User: The target is a YCII-related domain-containing protein from Bacteroidota.

Target sequence: MRKLKLIWDFKGPDGKKTAEHHLIHLKEYVERKDFDFIASGVEAVSENHHLAFVAVEEANMIEVRDDLRPHRGQLWTKTD

Starting nanobody, numbered sequentially along its chain: QVQLVESGGGSVQAGGSLRLSCAASGYTFEILYYGWFRQAPGKEREGVAALNTRSGRTYYADSVKGRFTVSLDNAKNTVYLQMNSLKPEDTALYYCAATLVPRSSWQAAEEYLYWGQGTQVTVSA

Modelled complex:
Amino acid sequence: MRKLKLIWDFKGPDGKKTAEHHLIHLKEYVERKDFDFIASGVEAVSENHHLAFVAVEEANMIEVRDDLRPHRGQLWTKTD
Amino acid sequence: QVQLVESGGGSVQAGGSLRLSCAASGYTFEILYYGWFRQAPGKEREGVAALNTRSGRTYYADSVKGRFTVSLDNAKNTVYLQMNSLKPEDTALYYCAATLVPRSSWQAAEEYLYWGQGTQVTVSA
Repeated sequence: MRKLKLIWDFKGPDGKKTAEHHLIHLKEYVERKDFDFIASGVEAVSENHHLAFVAVEEANMIEVRDDLRPHRGQLWTKTD
Repeated sequence: QVQLVESGGGSVQAGGSLRLSCAASGYTFEILYYGWFRQAPGKEREGVAALNTRSGRTYYADSVKGRFTVSLDNAKNTVYLQMNSLKPEDTALYYCAATLVPRSSWQAAEEYLYWGQGTQVTVSA
């Protein structure tokens, strides 16, 4: 089953802090849900561009998309 | 699962026309964006055209503007690429792509979640 990375982008000098704060909210959301999440985290795209993400099973993607309204999404390619 | 099947490729002489089709099945009523991409031998895959299913807005690479038209038939869940005034440099394997999520750019291939197998277009001088 395919896994999807749902992404929020935070640009500017506060991008890292904003992404880290958003990740806290993502983790709170994950704790409330009754389905398994694969991963969550923050990544530096560049000095002034950080992203926060959750990785979800494709079957759960629509619910998470509509609840959290990510900025974009792509295939999650990491293997656990 | 969303599945995409392209058809309509072939060989034509320069100046000719072809219409590519991409039949979508599965959860097609939830597709937000369709895209057409192409890859010529020895080159990187590039975005050709795209369509936002909610707004109807279309997007084109500069190299195909005025010659190519993307359209959608909702009743058939089929997206088309009408290719007119074809040139040898249009020779490539053409892919249909789709996504159910927002995207940052119509050309960002990694943000299209579903891909067809491709249909070959060959334009001879």

All structures and outcomes here are model predictions, not experimental measurements.

The binder's Phe29, in CDR1, has no steady target contact. Where does the Phe29Ser mutant land relative to the starting design?

Reply: Far above it in the predictions, so it becomes the parent sequence. Ser29 makes no steady contact either, but the binder's Glu30 gains a backbone hydrogen bond to target Arg65, and its Pro102 now rests against target His71. The benefit is probably indirect, perhaps from letting CDR1 settle differently.

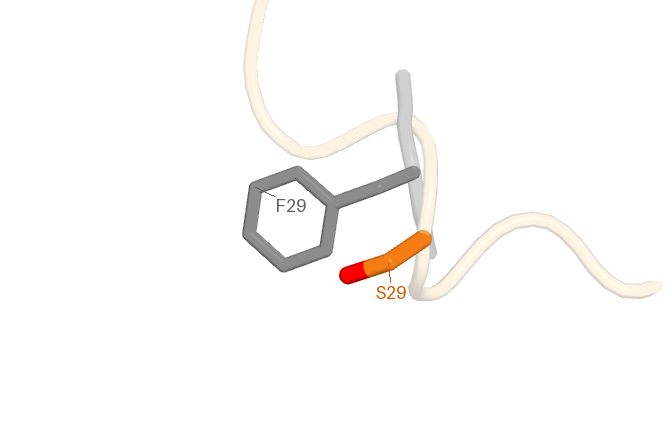
Phe29Ser, with the old side chain gray and the new one orange; target residues, blue in these close-ups, are too distant to appear. Here and below, any dashes link polar atoms that lie close in one sampled model; the discussion ignores those that don't recur across predictions.

User: In the binder's CDR3, Ser104 grazes target Arg72, while Leu113 lies against target Leu4 and Gln74 and hydrogen-bonds through its backbone to Arg2. Tell me if Ser104Asp/Leu113Glu compromises binding.

Reply: Yes, predicted binding is severely compromised, and no reliable placement on the target emerges. A charge beside the target's hydrophobic Leu4 is plausibly costly, though either edit could contribute.

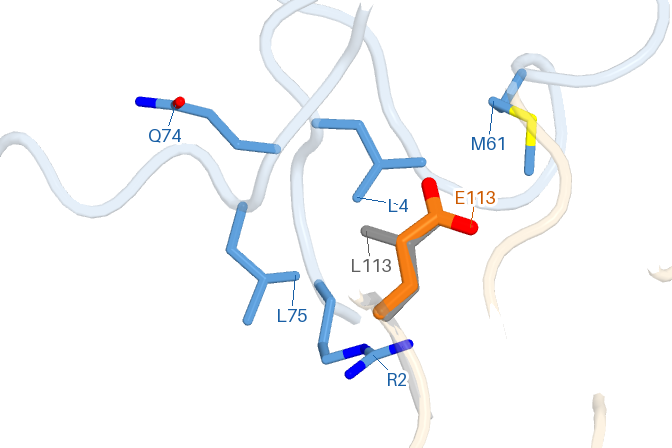
Leu113Glu, overlaid on the parent's pose, with target Arg2, Leu4, Met61 and Gln74.

User: The binder's Val101, in CDR3, sits against target Met61 and Gly73. Does Val101Trp lose or gain affinity?

Reply: It loses a great deal of predicted affinity. Trp101 additionally reaches target Leu6, Arg65 and Arg72, and hydrogen-bonds to the Gly73 backbone. However, the binder's Glu30 and Leu100 come off target Ile62, Glu30 nears the like-charged target Asp66, and binder Pro102 loses its backbone bond with Gly73. The bulky ring seems to make its contacts at its neighbors' expense.

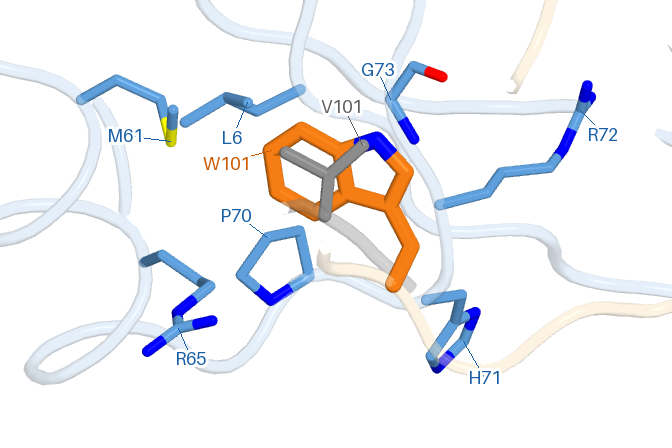
Val101Trp with target Leu6, Met61, Arg65, Arg72 and Gly73.

User: The binder's Tyr27, in CDR1, just brushes target Ile62. Does Tyr27Phe hurt binding?

Reply: Yes, it is predicted to hurt. Phe27 has no steady contact, and binder Glu30 loses its backbone bond to target Arg65. CDR1 may shift a little, but the contacts don't show why removing a hydroxyl would matter.

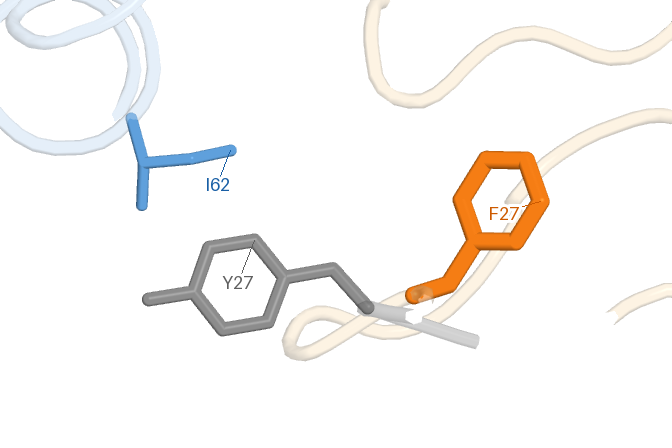
Tyr27Phe beside target Ile62.

User: Binder Val101 contacts target Met61 and Gly73, whereas Ala109, also in CDR3, holds no steady contact. Does Val101Leu/Ala109Gln leave the target bound more firmly?

Reply: Yes, more firmly by prediction, and this mutant is the new parent sequence. Leu101 keeps both contacts and adds target Leu6 and Arg65. Binder Leu113 picks up target Met61, although binder Pro102 gives up its backbone bond with Gly73. Leucine plausibly fills this largely hydrophobic patch without crowding it. Gln109 makes no steady contact, but the edits come together, so neither can take sole credit.

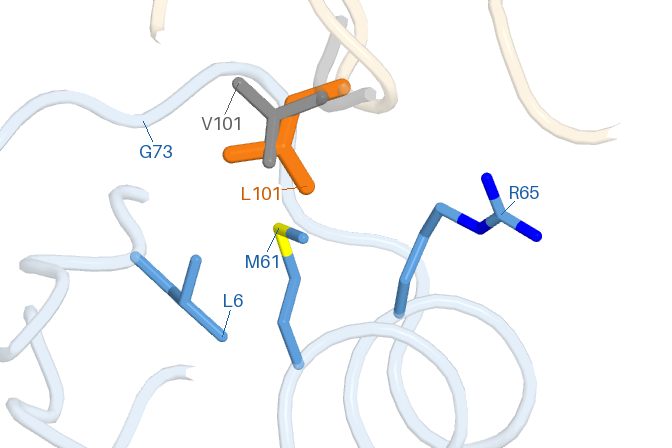
Val101Leu with target Leu6, Met61, Arg65 and Gly73.

User: Binder Ser104 skims target Arg72, and Leu113 now touches target Arg2, Leu4, Met61 and Gln74. Where does Ser104Trp/Leu113Asp land relative to the parent sequence?

Reply: Far below it, with no dependable pose predicted. Again an acid replaces a leucine in hydrophobic surroundings, a likely cause, though the bulk of Trp104 may also matter.

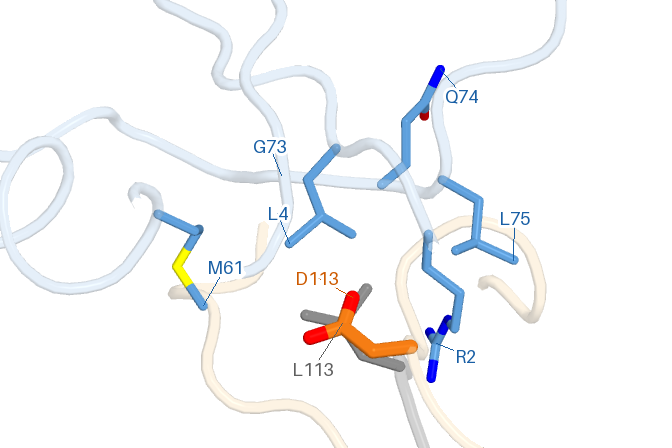
Leu113Asp with target Arg2, Leu4, Met61 and Gln74.

User: The binder's Gln107, in CDR3, makes no lasting contact with the target. Tell me if Gln107Glu compromises binding.

Reply: No, predicted binding is intact, at about the same level, and the parent sequence stays. Glu107 also stays clear of the target, which probably explains why the charge is tolerated.

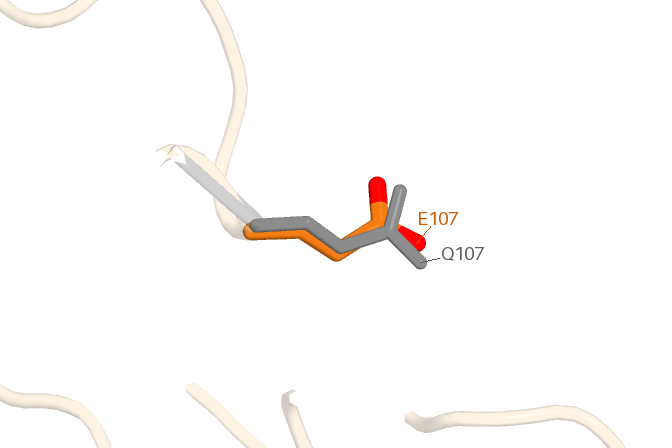
Gln107Glu, with no target residue near enough to draw.

User: The binder's Tyr114, in CDR3, rests on target Arg2 and Glu58 and hydrogen-bonds to Glu58. Does Tyr114Trp lose or gain affinity?

Reply: It loses predicted affinity. Trp114 keeps Arg2 but loses both the packing and the hydrogen bond with Glu58. Tyrosine's hydroxyl likely reaches that carboxylate in a way the indole cannot.

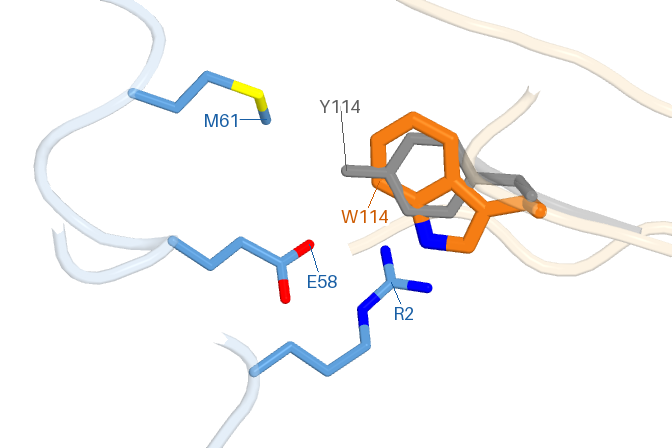
Tyr114Trp with target Arg2, Glu58 and Met61.

User: The binder's Pro102, in CDR3, leans on target His71. Does Pro102Leu hurt binding?

Reply: No, modelled binding is essentially unchanged, and the edit is not kept. Leu102 only skims the target from Pro70 to Gly73, suggesting that proline's contact with His71 contributes little.

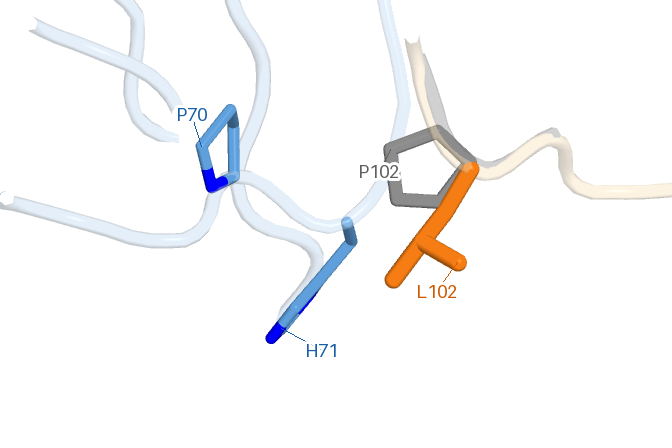
Pro102Leu with target Pro70 and His71.

User: The binder's Arg103, in CDR3, lightly touches target His71 and Arg72, while Leu113 bonds to target Arg2 and nestles against Leu4, Met61 and Gln74. Does Arg103Asn/Leu113Ala hold the target more firmly?

Reply: No, less firmly in the predictions. Asn103 keeps the same light contacts, while Ala113 retains only the backbone bond to Arg2. Binder Leu101 gains target Leu4, and binder Pro102 and Glu111 engage target Gly73, but Glu30 loses its backbone bond to target Arg65. The missing leucine packing is the likelier cause, although this pair doesn't isolate it.

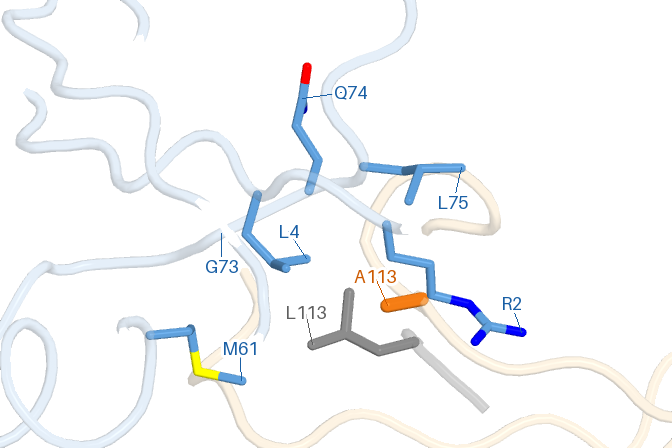
Leu113Ala with target Arg2, Leu4, Met61 and Gln74.

User: Take binder Leu113 alone, with those same contacts. Where does Leu113Ser land relative to the parent sequence?

Reply: Far below it, as computed. Ser113 keeps the backbone bond to target Arg2 and touches Leu75, but lets go of Leu4, Met61 and Gln74. Binder Leu101 reaches target Leu4, evidently without compensating. This single edit suggests that position 113 needs hydrophobic bulk, consistent with the mutants carrying Glu, Asp or Ala there.

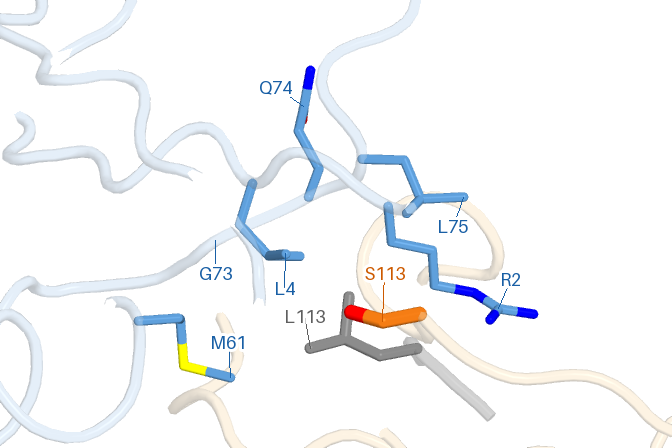
Leu113Ser with target Arg2, Leu4, Met61, Gln74 and Leu75.

User: The binder's Glu111, in CDR3, lies along target Arg72 and forms a salt bridge with it. Tell me if Glu111Tyr compromises binding.

Reply: Yes, predicted binding suffers greatly. Tyr111 leaves Arg72 and merely brushes target Gly73, while binder Leu113 gains target Leu75. A neutral ring cannot replace the charge pair, which appears to be an important anchor.

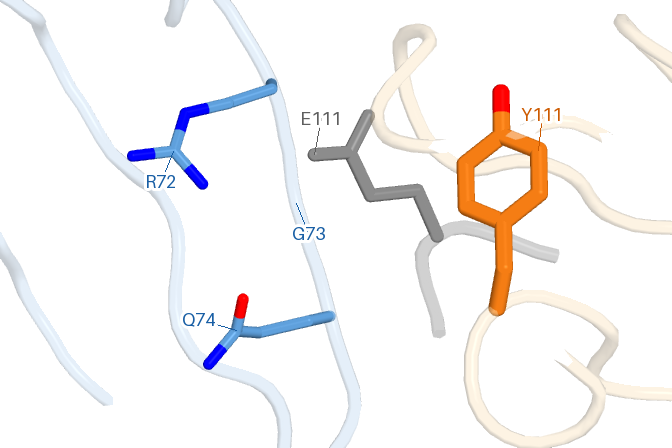
Glu111Tyr with target Arg72, Gly73 and Gln74.

User: Binder Arg103 makes only glancing contact with target His71 and Arg72. Does Arg103Leu lose or gain affinity?

Reply: It gains predicted affinity and becomes the parent sequence. Leu103 only grazes His71, so new packing doesn't explain the gain. Removing a positive charge near target Arg72 may relieve repulsion. Asn103 removes that charge too, but Leu113Ala could mask any benefit in that mutant.

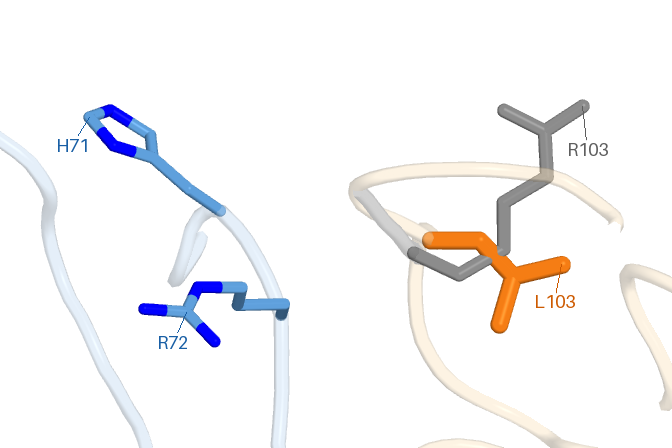
Arg103Leu with target His71 and Arg72.

User: Binder Pro102 still sits against target His71. Does Pro102Asp hurt binding?

Reply: No, predicted binding stays about level, and proline remains. Asp102 lightly touches target His71, Arg72 and Gly73 without forming a salt bridge. With both leucine and aspartate tolerated, this side chain seems to matter little.

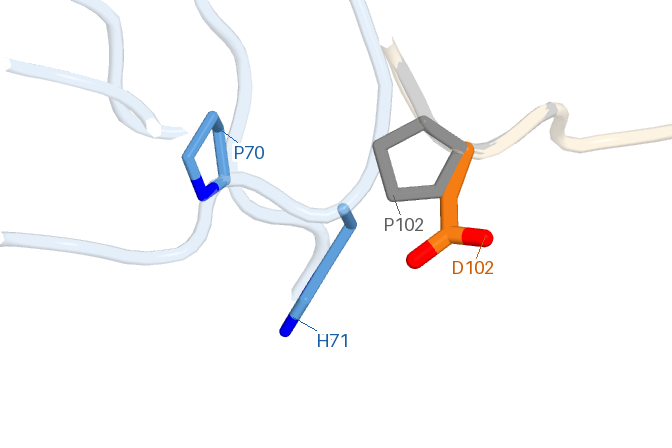
Pro102Asp with target Pro70 and His71.

User: Binder Leu101 fits against target Leu6, Met61, Arg65 and Gly73, and Ser104 grazes target Arg72. Does Leu101Phe/Ser104Glu leave the target bound more firmly?

Reply: No, far less firmly, by prediction. Phe101 adds target Pro70 and Arg72, and Glu104 forms a salt bridge with target Lys11 but approaches the like-charged Asp9. Binder Glu111 gains packing and a hydrogen bond with target Gln74, yet binder Glu30 loses its backbone bond to target Arg65, and binder Leu113 loses target Met61. As with Trp101, an aromatic ring may displace its neighbors, though Glu104 could share the blame.

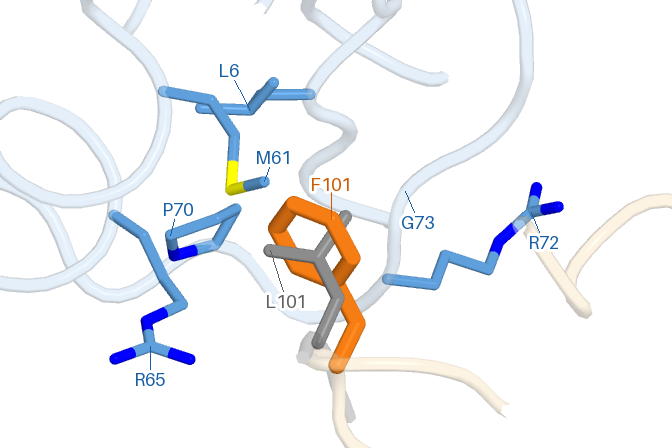
Leu101Phe with target Leu6, Met61, Arg65, Pro70, Arg72 and Gly73.

User: Binder Tyr27 now rests on target Ile62. Binder Leu100, in CDR3, covers target Met61 and Ile62 and bonds through its backbone to Arg65. Where does Tyr27Leu/Leu100Lys land relative to the parent sequence?

Reply: On par in the predictions, so neither edit is kept. Leu27 has no steady contact and binder Tyr114 stops packing against target Glu58, but Lys100 preserves all of leucine's contacts, probably because its long hydrocarbon stem can stand in. Tyr27 looks dispensable in this pairing, despite the Tyr27Phe result.

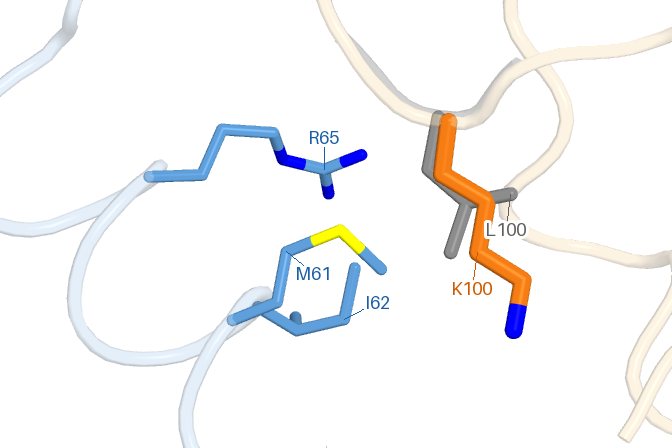
Leu100Lys with target Met61, Ile62 and Arg65.

User: Which design is best overall?

Reply: The one carrying Phe29Ser/Val101Leu/Arg103Leu/Ala109Gln. It is predicted to bind far better than the starting design, with a confidently modelled interface.

Final sequence: QVQLVESGGGSVQAGGSLRLSCAASGYTSEILYYGWFRQAPGKEREGVAALNTRSGRTYYADSVKGRFTVSLDNAKNTVYLQMNSLKPEDTALYYCAATLLPLSSWQAQEEYLYWGQGTQVTVSA

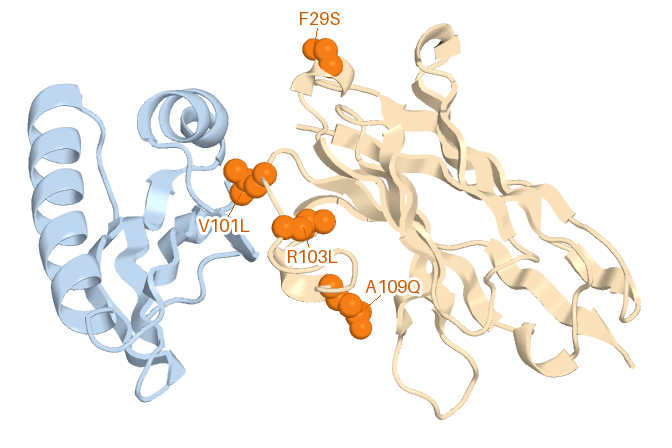
The final complex, with the target pale blue, the binder pale orange and the changed side chains as orange spheres.

User: What does this target want from a binder?

Reply: The predictions favor medium-sized hydrophobic side chains in CDR3 around target Met61. Binder Leu101 also covers target Leu6, Arg65 and Gly73, and binder Leu113 covers target Leu4 and Gln74. Binder position 100 lies on target Met61 and Ile62, where leucine or lysine appears to serve.

Polar anchors complete the interface. The predictions favor an acid at binder position 111 to pair with target Arg72, and tyrosine at 114 to hydrogen-bond with target Glu58. In CDR1, Glu30 holds target Arg65 through a backbone bond and a salt bridge, and joins Tyr27 on target Ile62. Away from the main contacts, serine is favored over phenylalanine at binder position 29, and leucine over arginine at 103, while 102 and 107 tolerate the changes tried.

The predictions argue against small or charged residues at binder position 113, aromatic rings at 101, losing the charge at 111, tryptophan at 114 and phenylalanine at 27. Position 104 remains unresolved, since it changes only alongside other suspect edits.